Substitutions in a minibinder against a Nocardiopsis anti-sigma factor antagonist

Target, the Nocardiopsis anti-sigma factor antagonist: MPDLTIASALHQSGLVLILDGEIDMATEAHFQDATTGALTTQPFGRVVLDCTDLRFIDSSGLRVLIRAHKFAKEQRALLVIAAAPPRVLQTLRITSLDTRIPVFGSVSQALAAPQTA

Starting binder, 69 residues: SEEERFEKLIEELEELEKKGKDPELINYIEELKELIRSIRKIKDEEDREELFRLTIENLEKAIEKIKKQ

Folding the sequences together gives this model.
């Protein structure tokens, strides 16, 4: 069975997608649908990926992240990553995605970040 | 292709590893090899090429840093 649960929480500063589980070939479609849906509802807004309980992400998930980042720019929205555990953070670093998508140590920091582009 | 360029850079990194036997470099190479296998499973060619391109930027910087040691 796919192991990815995605919940959303609407805050004054943006929409938080709470990721619990693993993002791989079996779950990437769920992840893609959730990020696309969130960004569509947040033009000029903010979508925070809460990665606290995200245990794993592979290149299938990275592909979705890249496409979501591009879509966010088209929406004049900000897509950011928060609370990535060490394994997930290392994957982002090795692929340089942490230089393209803002990464914060906590959801609170991600929600407080200025939206300037 | 960006995949061919990525493979050549991994080969270069492996040659540098043989000279130093740095445990961190061995782990880094293993992570890169796992990543290439994962990227190859992506069906869309443009997505694969973009992921390789992004990773190459970081890999080139890592190789240059090692050469300066």

The target's site was largely helical. It combined hydrophobic L62, I66, I94 and L97 with basic R63, R67, K70 and R100 and polar S59, Q90, T95 and S96. The binder's second helix ran from target Q90 and I94 toward S59, while its third helix and the preceding loop presented leucines and acidic side chains. All structures, and all effects on binding, were computed rather than measured. Each candidate was made from and compared with the baseline, the best design up to that point.

1. Scoring of D47R/L54W placed its predicted binding far below the baseline. Binder D47 had formed salt bridges with target R63 and R67, and L54 had rested against target I66, L97 and R100. The candidate could not be placed reliably. Charge repulsion and excess bulk were both plausible causes.

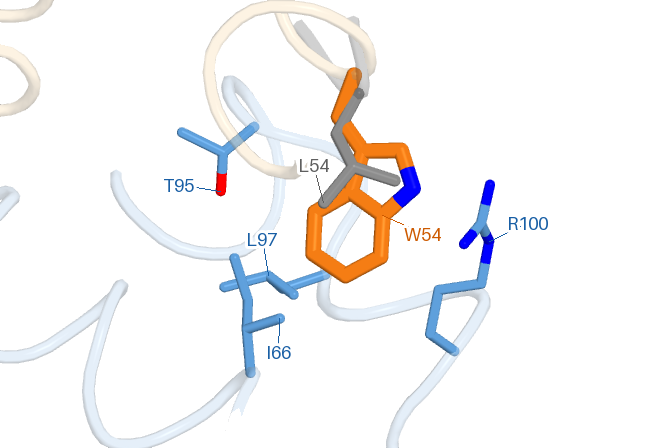
L54W laid onto the earlier design's pose near target I66, L97 and R100, with the old side chain gray, the new one orange and target residues blue. Here and below, any dashes link polar atoms that lie close in one sampled model; the text counts only contacts that most of the models share.

2. In the model, E4D/E24G/R37K/E64A left the binder about as good at binding as before. These positions, spread over all three helices, made no persistent target contact in either form, and the baseline was retained.

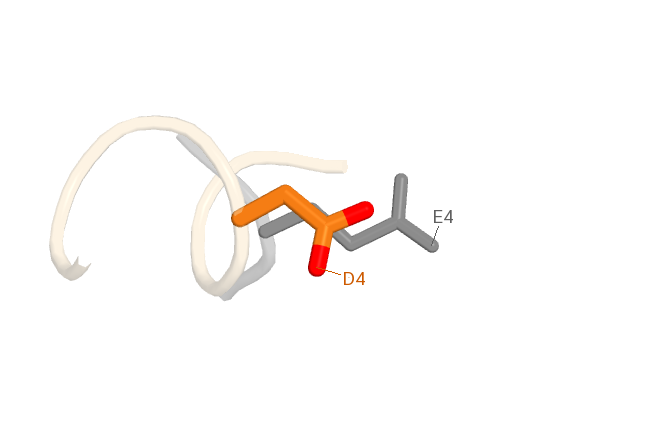
E4D, with no target residue close enough to be drawn.

3. E31L/L35V made predicted binding stronger and became the baseline. In the second helix, position 31 exchanged a hydrogen bond to target Q90 for packing against Q90 and I94. Position 35 shifted from target T95 to I94 and gained a backbone hydrogen bond to S59. Better coverage of I94 may have helped, although salt bridges also changed: binder E34 gained one with target R87, and binder E57 lost its own with R100.

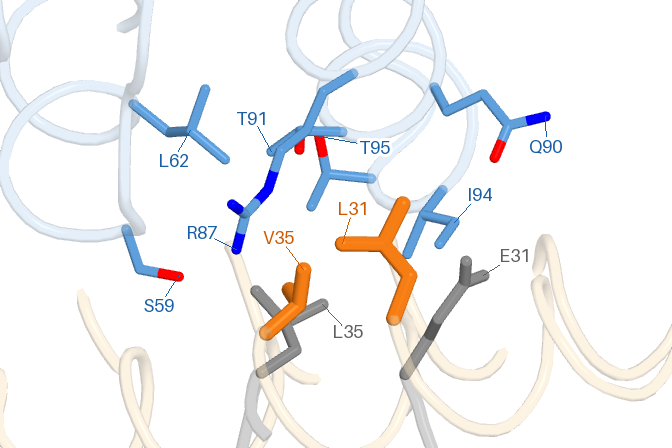
E31L/L35V near target S59, Q90, I94 and T95.

4. The I36V/S38D candidate looked like a worse binder than the baseline in the model. Position 36 had no stable target contact. Binder S38 had packed against target S59 and bonded to its backbone; D38 made only a backbone hydrogen bond there, and binder V35 and I39 lost their S59 contacts. Neither substitution could be singled out as the cause.

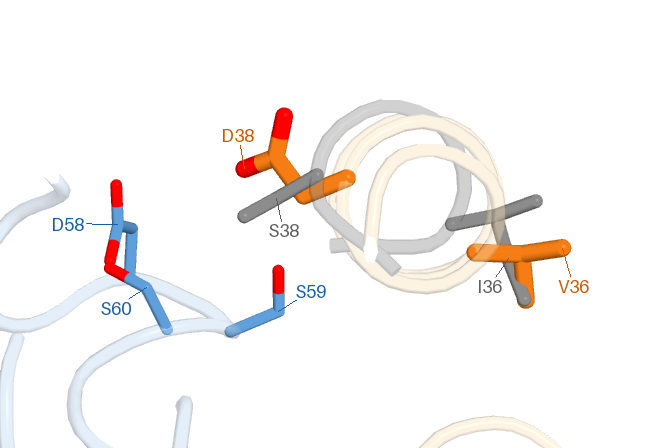
I36V/S38D with target D58, S59 and S60.

5. Under L31T/S38Q, computed binding was far worse. Binder T31 kept the leucine's contact with target I94 but not with Q90, while Q38 made a backbone hydrogen bond to target S59 without the serine's packing. The bridge to target R87 and further S59 contacts disappeared, suggesting a looser fit along the second helix.

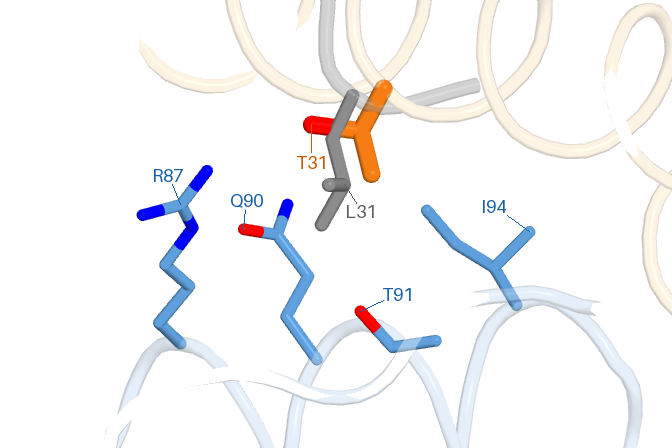
L31T near target R87, Q90, T91 and I94.

6. Y28H/L31N seemed to hurt predicted binding severely. Binder Y28 and L31 had both lain against target I94, and no dependable arrangement emerged for their replacements. Smaller, more polar side chains probably made a poor cover for that isoleucine.

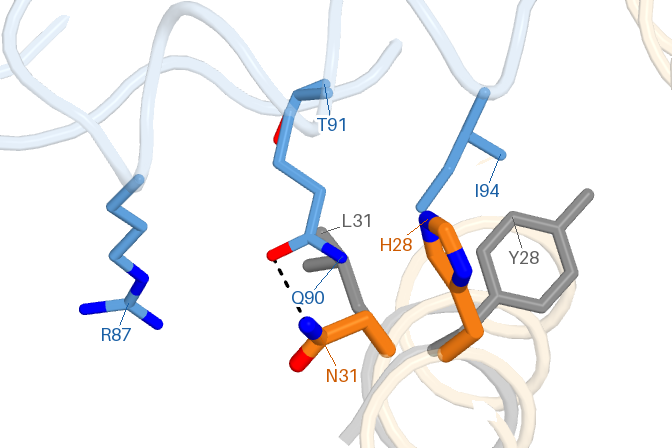
Y28H/L31N near target R87, Q90, T91 and I94.

7. Scoring of E34I/L54V put its expected binding far below the baseline. Binder E34 had paired with target R87, and L54 had leaned on target R100; the new contacts were uncertain. Both replacements were beta-branched, a shape less favorable in helices, which may have contributed.

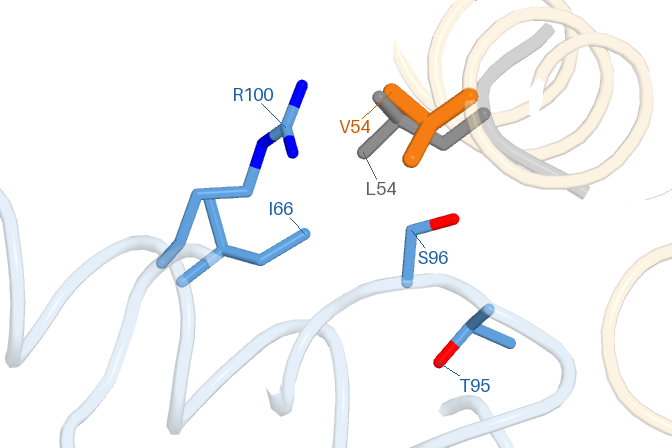
L54V laid onto the earlier design's pose near target I66, S96 and R100.

8. In the model, Y28R/V35A left the binder much worse at binding. Both original residues had packed against target I94, and V35 had also made a backbone hydrogen bond to target S59. The candidate's position was unresolved, so a loss of nonpolar packing around I94 could only be inferred.

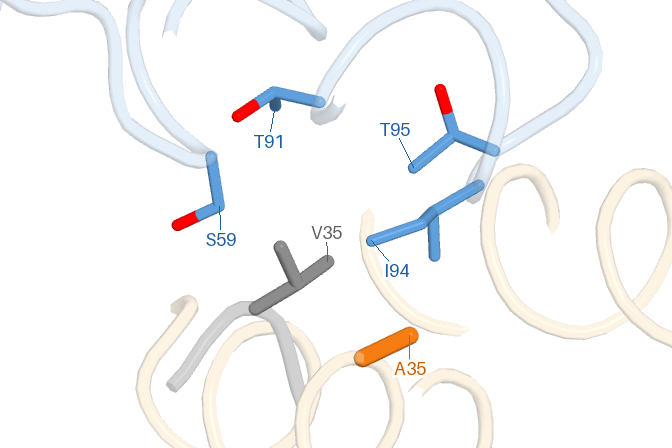
V35A near target S59, T91, I94 and T95.

9. I10M/S38D/E45P/A62T made predicted binding far stronger, and all four substitutions entered the baseline. Only position 38 touched the target steadily: the aspartate made a backbone hydrogen bond to S59, gave up the serine's packing and approached the like charge of target D58. Binder L54, E57 and N58 gained contacts with target S96, R100 and I94, respectively, while some contacts with S59 and R63 were lost. Because S38D had also appeared in the weaker candidate 4, its contacts did not explain the gain. Proline near the start of the third helix may have steadied that segment, but no candidate isolated it.

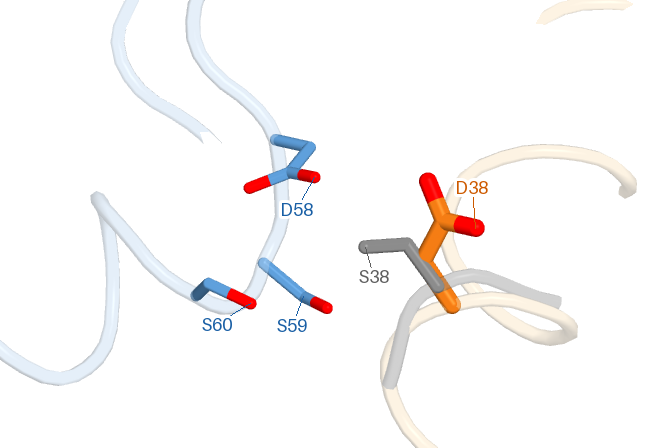
S38D near target D58, S59 and S60.

10. The R5K/E7K/L9A/F52I candidate looked like neither a better nor a worse binder in the model, and was not carried forward. None of these positions, in the first and third helices, engaged the target consistently before or after.

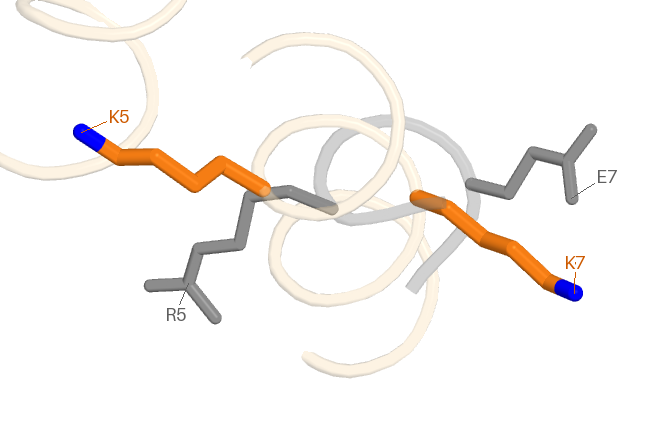
R5K/E7K, with no target residue close enough to be drawn.

11. Under D38H/D47Y, expected binding was far worse. Binder D38 had hydrogen-bonded to target S59, and D47 had paired with target R63 and R67. No trustworthy complex resulted. As in candidate 1, removal of the carboxylate at 47 was a likely cost, though the histidine's share was unknown.

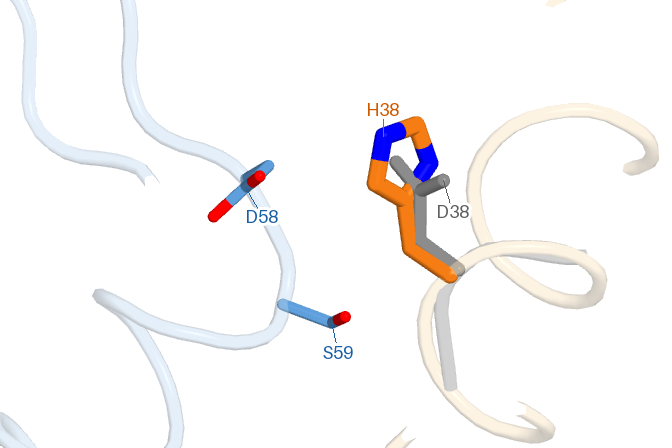
D38H laid onto the earlier design's pose near target D58 and S59.

12. E34M/I42V/D47V/L54F appeared to damage modelled binding greatly. Binder E34 had grazed target F56, loop residue I42 had met target S59, and L54 had packed and bonded at target S96. The new geometry was unreliable, but valine could not supply the salt bridges of binder D47 to target R63 and R67, which may have accounted for part of the decline.

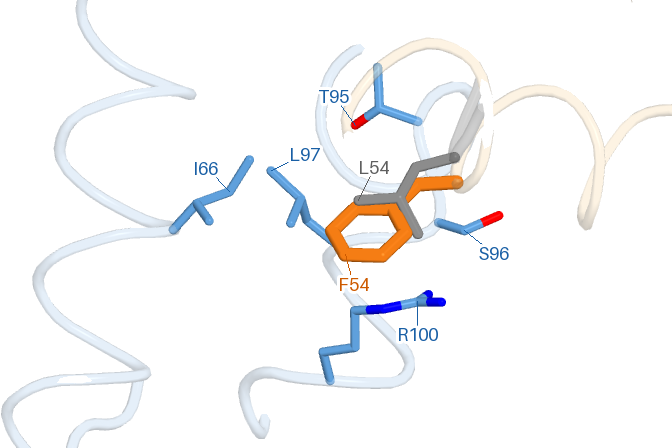
L54F near target I66, S96, L97 and R100.

13. Scoring of L31A/V35R placed its predicted binding above the baseline, which it replaced. Binder A31 only brushed target Q90 and I94, where leucine had packed. Whereas V35 had packed only on target I94, R35 lay against L62, I94 and T95 and hydrogen-bonded to S59. Binder L51 gained contact with target T95, and D38 lost a backbone bond to S59. Arginine plausibly suited this mixed surface, offering a long aliphatic stem and a polar tip.

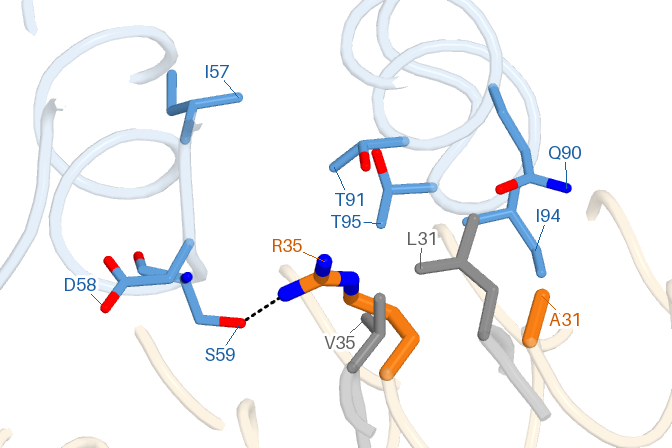
L31A/V35R near target D58, S59, Q90, I94 and T95.

14. In the model, A31V/D44N/E50D/L54P left binding far poorer. Binder V31 restored packing on target Q90 and I94, and D50 preserved the salt bridge with target K70, but N44 lost the one with R67. Binder P54 kept a backbone bond to target S96 without the packing, and R35 lost its packing on target L62 and I94. Proline within the third helix may have distorted the fit, compounding the loss of charge.

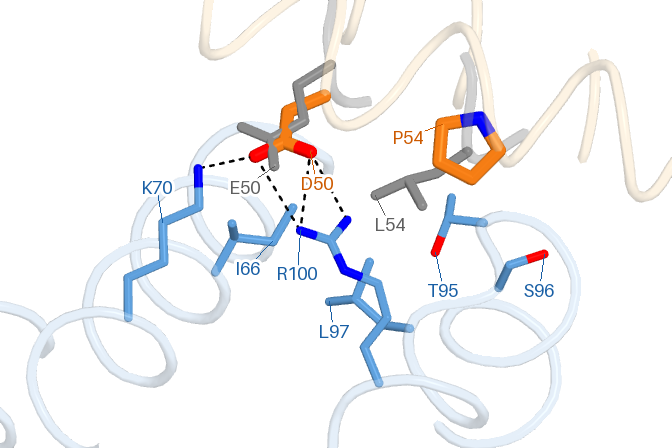
E50D/L54P near target I66, K70, S96 and R100.

15. E50A/E57I made computed binding much weaker. Binder E50 had paired with target K70, and E57 with target R100 while hydrogen-bonding to S96. Alanine made no lasting contact, and isoleucine scarcely reached S96 and R100. The missing salt bridges were the likeliest explanation, although binder L32 and L51 also lost packing.

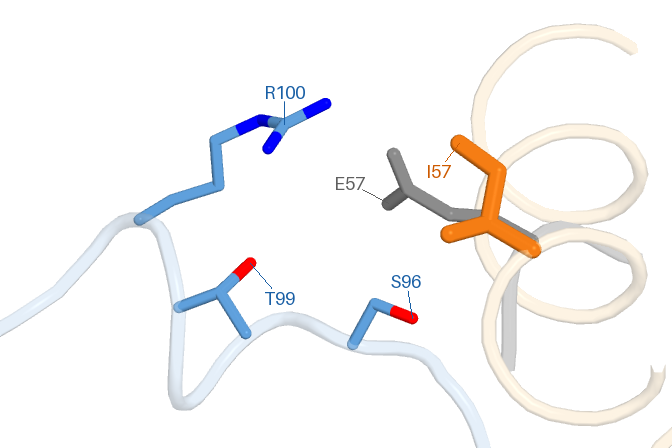
E57I near target S96, T99 and R100.

16. The E3D/A31L candidate looked about level with the baseline in predicted binding and was not adopted. Position 3 had no regular target contact, while L31 packed on target Q90, which alanine had only skimmed. Since restoring leucine changed little, V35R was the more probable source of the gain in candidate 13.

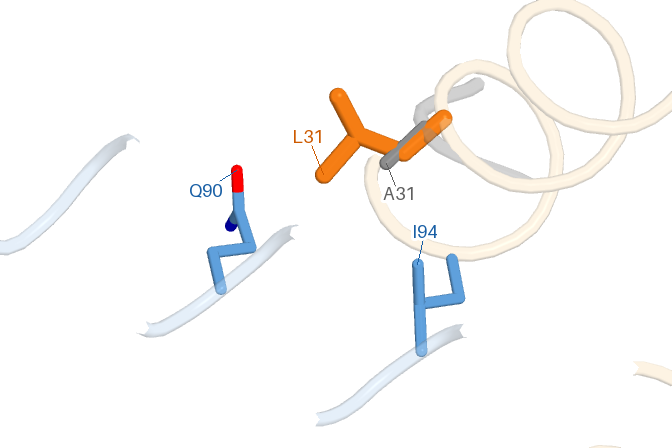
A31L near target Q90 and I94.

The best design was candidate 13, which differed from the start by I10M/E31A/L35R/S38D/E45P/A62T and was predicted to bind far better, with a confidently modelled interface.

Final binder: SEEERFEKLMEELEELEKKGKDPELINYIEALKERIRDIRKIKDPEDREELFRLTIENLEKTIEKIKKQ

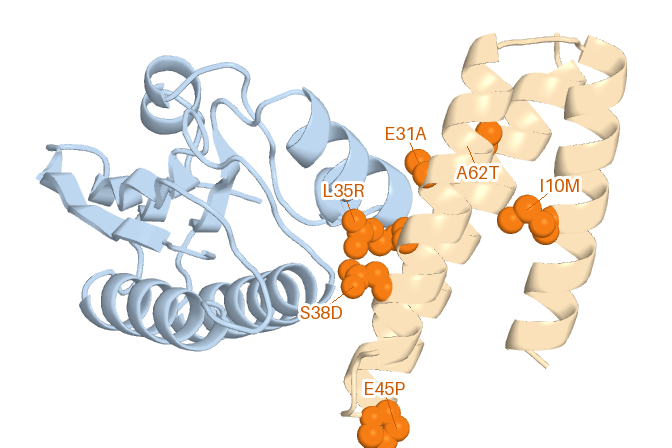
The final complex, with the target pale blue, the binder pale orange and side chains that differ from the start as orange spheres.

The predictions favored a binder that combined nonpolar packing with acidic partners for the target's basic residues. Binder Y28 and L32 covered target I94, and L51 lay against target L62, R63, I66 and T95. Position 35 did best with arginine, which joined hydrophobic packing to a hydrogen bond with target S59. With that arginine present, either alanine or leucine served at 31. Binder D38 and I42 also met target S59, though the value of aspartate itself remained unsettled, and binder N58 contacted target R93, I94 and S96.

Carboxylates were favored at binder 44, 47, 50 and 57, facing the basic surface of target R63, R67, K70 and R100, as was leucine at 54, beside target S96. The predictions argued against removing those charges, against aromatic residues, valine or proline at 54, and against the polar replacements tried at 28 and 31. Each of these cautions rested on substitutions made in combination. Candidates that altered only positions without target contacts left predicted binding about the same.